Target: DUF4240 domain-containing protein from Luedemannella (possibly a single domain of it).

Target sequence: MDEAWFWDIVAGGGPAPDERAAFAAQWQRHLDLANTRPLRDAATLLLGWPNDAEFLDFRRWLIMRGRATFLAALRDPDTLADAVVTPSGVDAGGLEAGWSDGEPAGEWTNLGDRHSLRAAFPRLAARYEGGCR

Starting nanobody (VHH), numbered sequentially along the chain: QVQLQESGGGLVQAGGSLRLSCAASGSTFSINTMGWYRQAPGKEREQVAGINSGGSPRYADSVKGRFTISRDNDTVYLQMNSLKPEDTAVYYCAAHVLRTSGPFVLLNYWGQGTQVTVSS

This is the structural model for those sequences.
């Protein structure tokens, strides 16, 4: 299975029945590729100190952003500073106003250890950091 | 739609204490992390404290030893002791949701804010 096949299935809403086993293997491989300390640290800035289960869900979310976002963040998690976090939910009846960009939109919040995360992700920390002087 | 309501702000003299509360309502999803942020006039919003779903707290260096965050389900508390004039700000409650059941979403919710004023 090549890289293009996997990302086409992610974009297309899931594998056909005869593709499920091969897709599940590639899905797990991409989860394993994203299981890195730099991405865990970036998730701390985005989610405010996720536990192990929440970090797994973050990596699932990251795959669902698509190939370009996934590969950029894998190479350099600071590229997530270019994402816009929307305060609105994606549920149709409860969406908050304020964001027009793709998912996610809006300001990222910094909930981690500011000093060590600032050193690791200066763009991400600077975009959402306040008051650490 | 999640709504966050802060309470417990007010005017207090330096060295005094306040306890902030924030209750989240309207969520059909578990909230991963809850926390407190503050914004003083002319300054950027900064994180004060956060507490994840496992109950592990984090604090800004400027408040360590003086502030204590705690959580009971979808209600978060901030005990603020030994308050200083520099702590004067609007304090905001925040809730973070990450869902991978159904649509894959990362959502941040903010309260309306409660004023804390510390006079000398």
């Amino acid at each position: 299975m090549d890289e293009a096949w996997f990302w086409d299935i992610v974009a297309g809403g899931g594998p056909a029945p005869d593709e499920r086993a091969a897709f599940a293997a590639q899905w797990q491989r991409h989860l394993d590729l994203a299981n890195t300390r730099p991405l865990r640290d970036a998730a701390t800035l985005l989610l405010g100190w996720p536990n192990d289960a929440e970090f797994l869900d973050f990596r699932r979310w990251l795959i669902m952003r698509g190939r370009a976002t996934f590969l950029a963040a894998l190479r350099d998690p600071d590229t997530l500073a270019d994402a816009v976090v929307t305060p609105s939910g994606v549920d149709a009846g409860g969406l908050e106003a304020g964001w027009s960009d793709g998912e996610p939109a809006g300001e990222w919040t910094n909930l981690g250890d500011r000093h060590s995360l600032r050193a690791a992700f200066p763009r991400l920390a600077a975009r959402y950091e306040g008051g650490c002087r | 739609q999640v709504q966050l309501q802060e309470s417990g702000g007010g005017l207090v003299q330096a060295g005094g204490s306040l306890r902030l509360s924030c209750a989240a309502s309207g969520s059909t999803f578990s909230i991963n992390t809850m926390g407190w942020y503050r914004q003083a006039p002319g300054k950027e919003r900064e994180q004060v404290a956060g507490i994840n779903s496992g109950g592990s707290p984090r604090y800004a260096d400027s408040v360590k030893g003086r502030f204590t965050i705690s959580r009971d389900n979808d209600t978060v508390y901030l005990q603020m002791n030994s308050l200083k004039p520099e702590d004067t700000a609007v304090y905001y409650c925040a809730a973070h949701v990450l869902r991978t059941s159904g649509p894959f979403v990362l959502l941040n919710y903010w309260g309306q804010g409660t004023q804390v004023t510390v006079s000398s």

All structures and changes in binding described here come from computation, not from experiment.

## Candidate 1: L106W

Problem: What does L106W, in the binder's CDR3, do to the starting baseline?

Solution: It makes a far poorer predicted binder and is dropped. L106 rests against the target's L47 and W61, whereas the tryptophan version cannot be placed reliably. The large indole may not fit a hydrophobic spot that accommodates leucine.

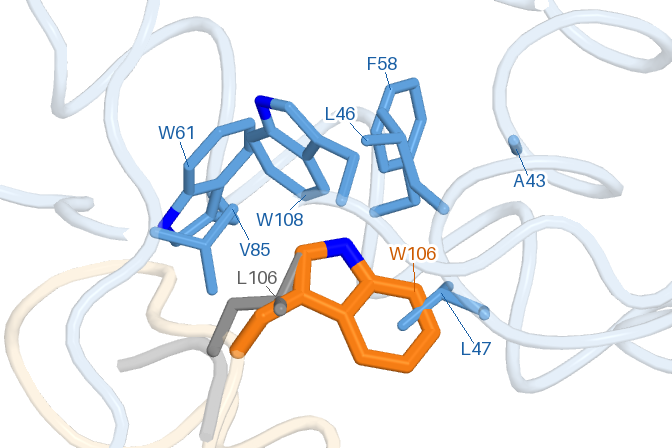
L106W overlaid on the baseline pose near target L47 and W61, with the old side chain gray, the new one orange and target residues blue. Only one of the repeated predictions is pictured each time, with dashes for its possible hydrogen bonds; the text counts only contacts that most of the models share.

## Candidate 2: R58S

Problem: How does the binder fare with R58S in CDR2?

Solution: The substitution is predicted to be harmful, so R58 stays. Arginine lies against the target's W49, and with serine the model finds no convincing arrangement. Serine is probably too short to cover the tryptophan ring.

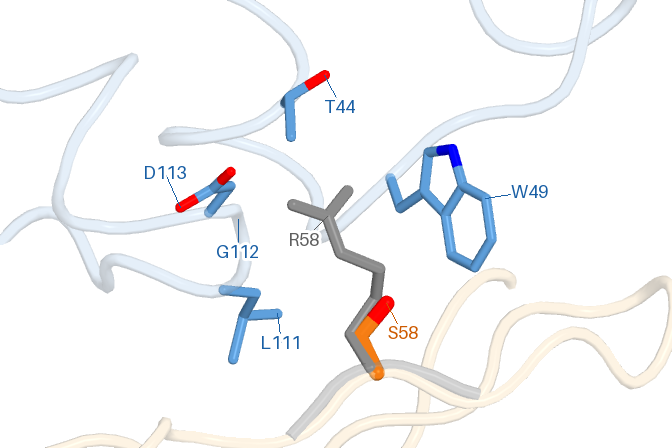
R58S overlaid on the baseline pose beside target W49.

## Candidate 3: F104K

Problem: What follows from F104K in CDR3?

Solution: The modelled interface deteriorates sharply, and the baseline stands. F104 contacts the target's R60, W61 and M64, and its backbone hydrogen-bonds to R65. The lysine candidate has no dependable placement, perhaps because it brings a positive charge close to those arginines.

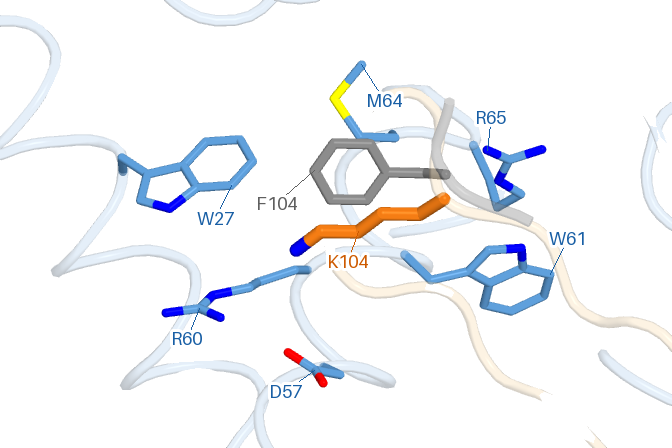
F104K overlaid on the baseline pose among target R60, W61, M64 and R65.

## Candidate 4: S56Y and L106G

Problem: What happens when S56Y in CDR2 accompanies L106G in CDR3?

Solution: The pair is much less likely to bind, by the model, and neither is kept. S56 has no consistent target contact, while glycine removes the side chain that meets the target's L47 and W61. That loss could explain why the complex becomes uncertain, but the tyrosine may also contribute.

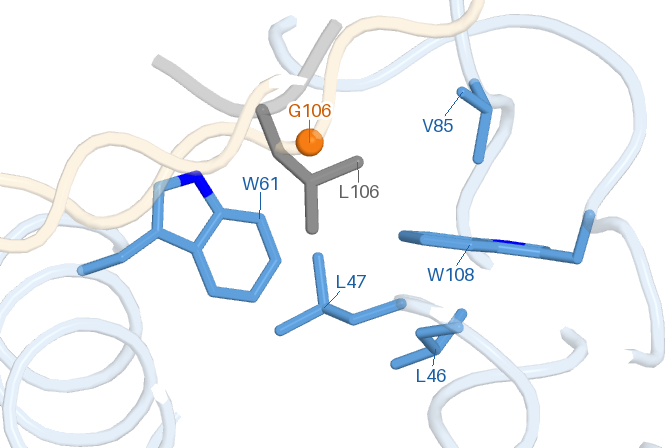
L106G overlaid on the baseline pose near target L47 and W61.

## Candidate 5: T100Y and F104I

Problem: How do T100Y and F104I, both in CDR3, act together?

Solution: They give a poorer predicted binder and are set aside. T100 hydrogen-bonds to the target's D57 and touches R60, while F104 lies against R60, W61 and M64. No clear binding geometry emerges after the change. Tyrosine's bulk or isoleucine's branching might disturb the loop, and their effects cannot be separated.

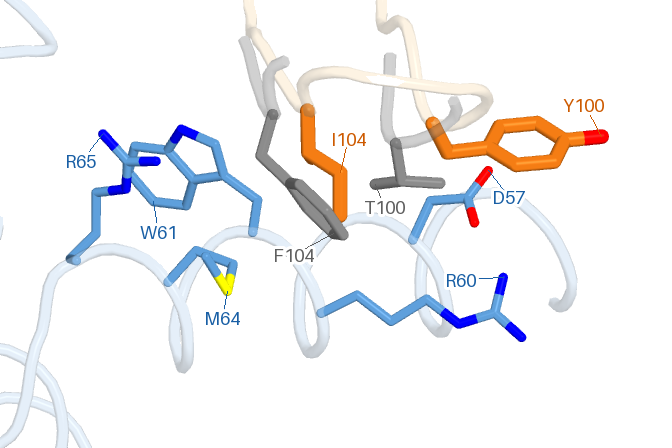
T100Y and F104I overlaid on the baseline pose near target D57, R60, W61 and M64.

## Candidate 6: T100H

Problem: What is the effect of T100H alone in CDR3?

Solution: By the model, this candidate is less likely to bind, and threonine remains. T100 fits against the target's D57 and R60, hydrogen-bonding to the former; the histidine version's placement is doubtful. Together with the tyrosine candidate, this suggests limited room for a ring.

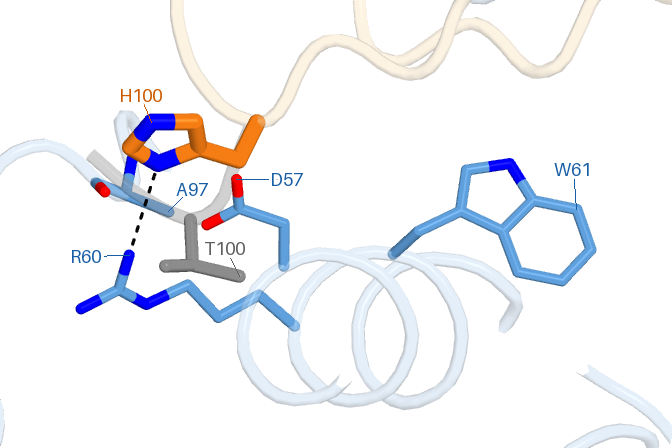
T100H beside target D57, R60 and W61.

## Candidate 7: N108P

Problem: Does N108P, late in CDR3, change the prediction?

Solution: It is predicted to be very harmful and is discarded. N108 only grazes the target's L46, so lost contacts hardly explain why the model cannot settle on a complex. Proline restricts the backbone and removes its amide hydrogen, which may distort CDR3.

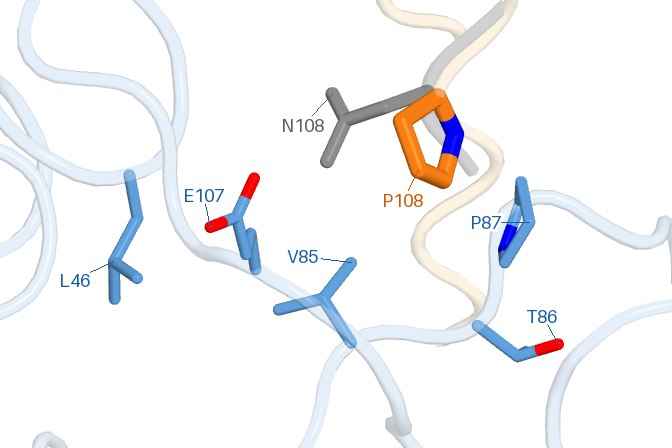
N108P overlaid on the baseline pose near target L46.

## Candidate 8: N108H

Problem: What about N108H at the same position?

Solution: This substitution is predicted to be harmless but no real help, so the baseline keeps N108. Histidine leans on the target's Y128, where asparagine only brushed L46. Elsewhere, binder T33 gains packing and a backbone-directed hydrogen bond with target W49, and binder Q47 bonds to the backbone of target G48. Added contacts do not necessarily improve a prediction.

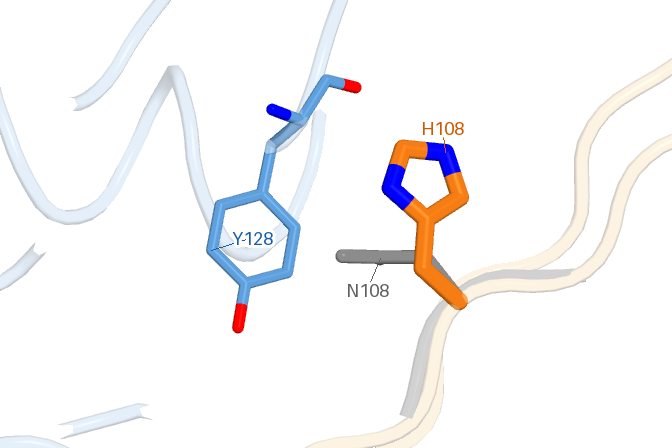
N108H beside target Y128, with the old binder overlaid on the new pose.

## Candidate 9: N52K and R58S

Problem: How does CDR2 respond to N52K combined with R58S?

Solution: The result is a much poorer predicted binder, and both are rejected. Binder N52 lightly touches the target's W49 and R58 lies against it; the altered binder has no trustworthy position. Since R58S alone costs less, the long, charged lysine probably adds harm of its own.

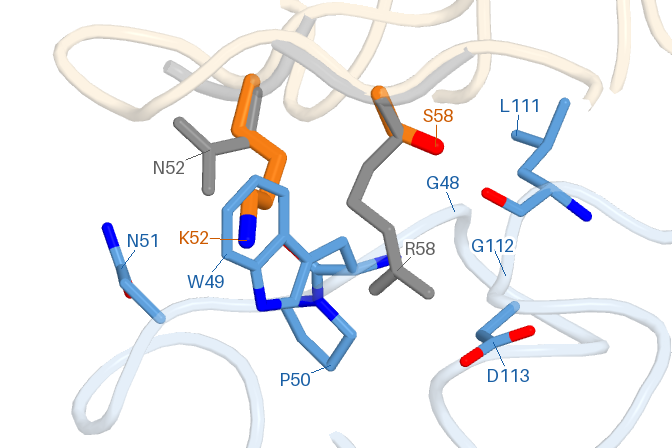
N52K and R58S overlaid on the baseline pose around target W49 and N51.

## Candidate 10: F104P

Problem: What does F104P do in CDR3?

Solution: The modelled interface deteriorates, leaving the baseline unchanged. Phenylalanine's contacts with the target's R60, W61 and M64 give way to an unresolved arrangement. This position also hydrogen-bonds to target R65 through its backbone, a geometry that rigid proline may be unable to keep.

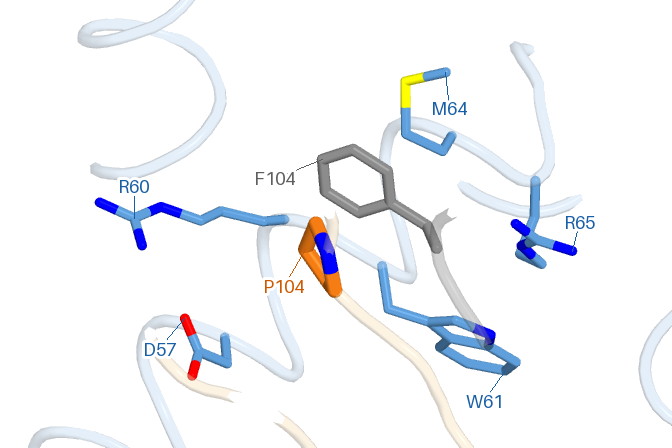
F104P overlaid on the baseline pose near target R60, W61, M64 and R65.

## Candidate 11: R58Y

Problem: How does R58Y in CDR2 compare with the baseline?

Solution: It is a better predicted binder and becomes the new baseline. Like arginine, tyrosine lies against the target's W49, but the binder shifts. Binder T33 and N52 now also press on W49, and T33 hydrogen-bonds to its backbone. A broad aromatic ring plausibly suits the indole better than flexible arginine or tiny serine.

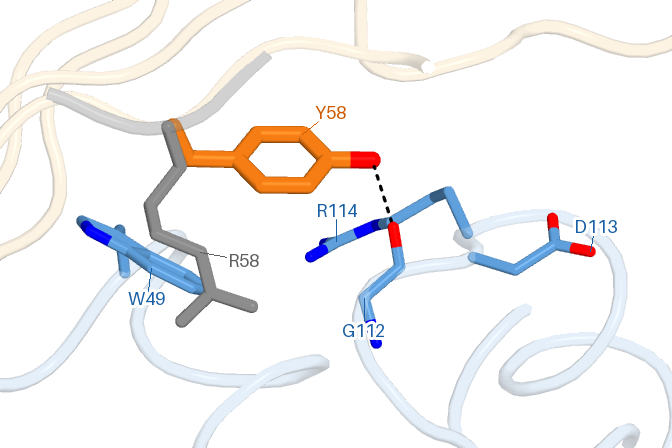
R58Y near target W49 and R114, with the old binder overlaid on the new pose.

## Candidate 12: H96W

Problem: With Y58 in place, what comes of H96W near the start of CDR3?

Solution: Binding is far less likely, by the model, so H96 is retained. Histidine hydrogen-bonds to the backbone of the target's L46 and sits against L47 and G48. Tryptophan yields no credible complex, presumably because it is too bulky so near the target's main chain.

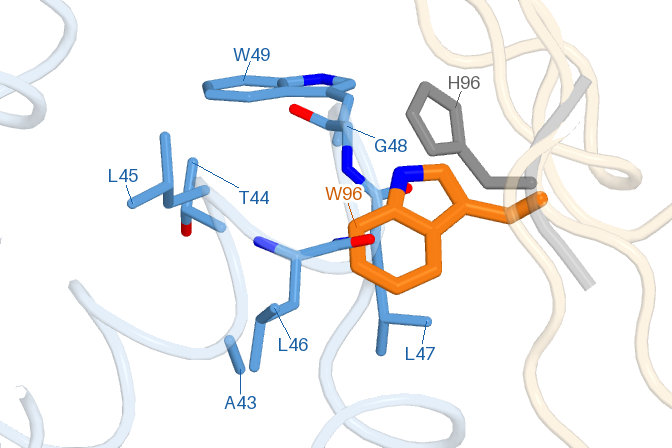
H96W overlaid on the baseline pose beside target L46, L47 and G48.

## Candidate 13: F104S

Problem: What does F104S in CDR3 do to the Y58 baseline?

Solution: The modelled interface improves, and S104 is carried forward. Serine gives up phenylalanine's packing on the target's R60 and W61 but keeps the M64 contact and the backbone hydrogen bond to R65. It adds a side-chain hydrogen bond to R65 and a main-chain bond with target S88, while binder T100 gains packing on R60 and W61. A small, neutral, polar residue may let the loop settle in a way that lysine and proline do not.

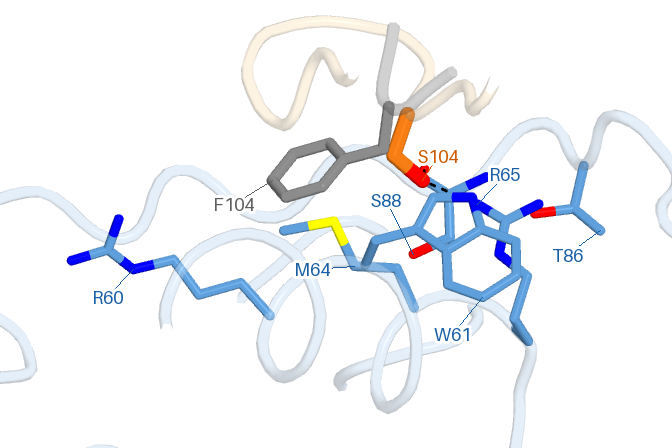
F104S among target R60, W61, M64, R65 and S88.

## Candidate 14: N52W

Problem: How does the baseline take N52W in CDR2?

Solution: The prediction marks it as very harmful, and asparagine stays. By now N52 hydrogen-bonds to the backbone of the target's W49 and nestles against W49 and N51. With tryptophan, the binder's position is undetermined. As with lysine, a larger side chain probably crowds this target loop.

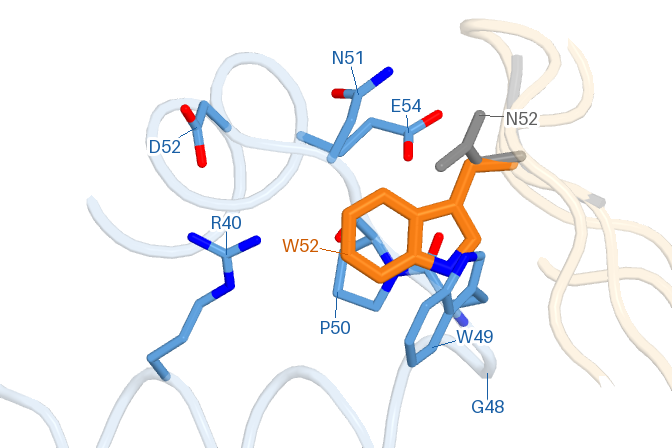
N52W overlaid on the baseline pose near target W49, P50 and N51.

## Candidate 15: G102I and L106V

Problem: What results from pairing G102I with L106V in CDR3?

Solution: This is a far poorer predicted binder, and neither substitution survives. G102 skims the target's S88 and G89, while L106 now contacts target L46, L47, F58 and W61. The candidate lacks a reliable fit. Isoleucine could strain a turn that needs glycine, or valine could fall short of the hydrophobic patch; either might be responsible.

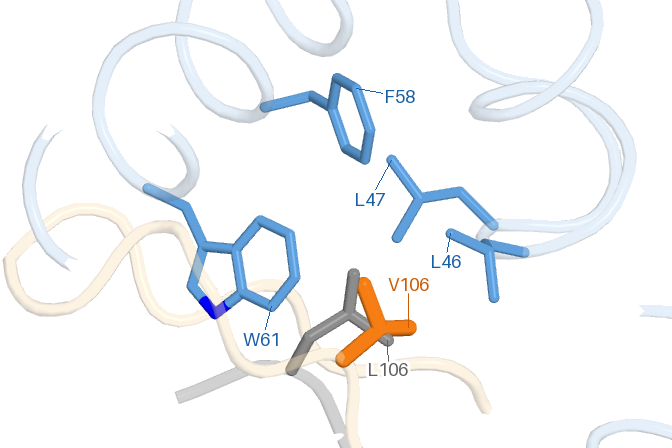
L106V overlaid on the baseline pose among target L46, L47, F58 and W61.

## Candidate 16: N32T and T33S

Problem: What do the neighboring CDR1 substitutions N32T and T33S do?

Solution: Together they are predicted to be helpful, and both join the baseline. T32 touches the target's E54 as N32 did. S33 keeps the hydrogen bond to the backbone of target L47 but loses threonine's contacts with G48 and W49. Binder W110 gains a hydrogen bond to the backbone of target Y128, while binder S56 loses its backbone bond to W49 and L106 loses contact with L47. These mixed changes do not clearly explain the gain, and neither substitution can be credited alone.

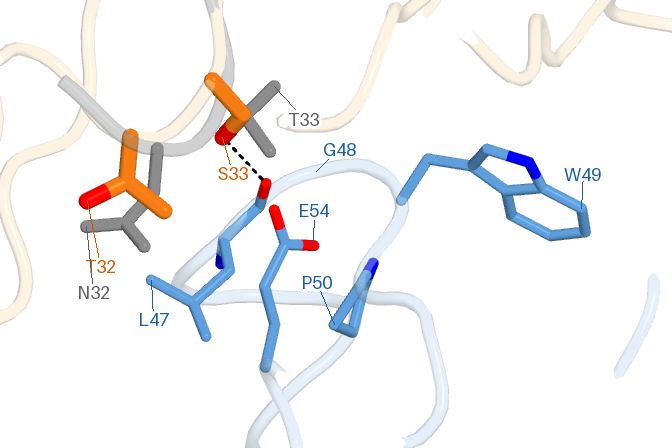
N32T and T33S near target L47, G48, W49 and E54.

## Candidate 17: S53M

Problem: How does S53M in CDR2 affect this baseline?

Solution: The modelled interface deteriorates greatly, so S53 is kept. Serine hydrogen-bonds to the target's E54 through both its backbone and its hydroxyl. The methionine candidate cannot be positioned with confidence, probably because a long, nonpolar side chain replaces the carboxylate's hydroxyl partner.

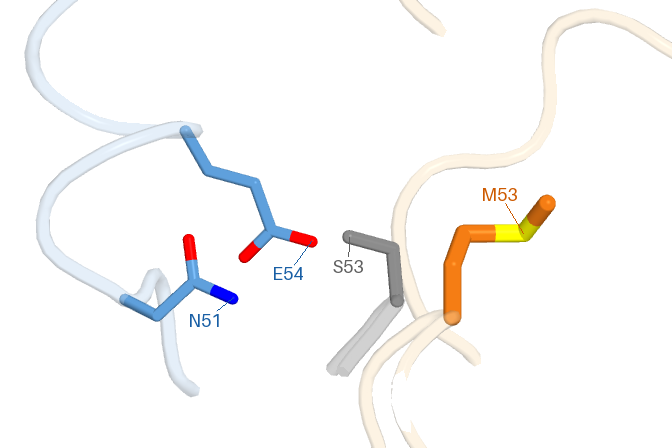
S53M overlaid on the baseline pose near target N51 and E54.

## What the predictions favor

The best design is candidate 16, carrying N32T, T33S, R58Y and F104S. It is a far better predicted binder than the start, though confidence in its modelled interface is only moderate.

Final sequence: QVQLQESGGGLVQAGGSLRLSCAASGSTFSITSMGWYRQAPGKEREQVAGINSGGSPYYADSVKGRFTISRDNDTVYLQMNSLKPEDTAVYYCAAHVLRTSGPSVLLNYWGQGTQVTVSS

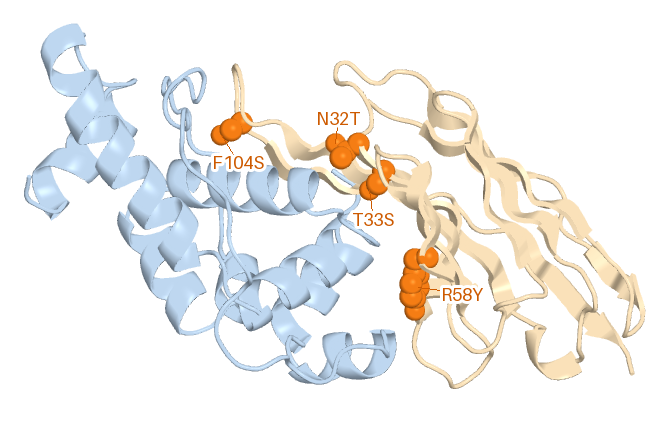
The final complex, with the target pale blue, the binder pale orange and side chains that differ from the start as orange spheres.

The predictions favor medium-sized hydrophobic side chains on the target's L46, L47, F58 and W61 patch, supplied by binder L98 and L106. Every candidate replacing L106 fares badly, although only tryptophan is tried alone. Beside the target's W49, an aromatic residue at binder position 58 is preferred.

Around this core, the model favors compact polar residues. Binder S33, N52 and H96 hydrogen-bond to the target backbone at L47, W49 and L46, respectively. S53 bonds to target E54 and S104 to target R65, while T32 rests on E54 and T100 fits against D57, R60, W61 and M64.

The binder's framework contributes too: Y37, E44, R45, Q47 and W110 together reach the target's R114, H115, R118, Y128 and E129, though no candidate varies them.

The predictions argue against bulky replacements at binder positions 52, 53, 96, 100 and 106, serine at 58, lysine at 104, and proline at 104 or 108.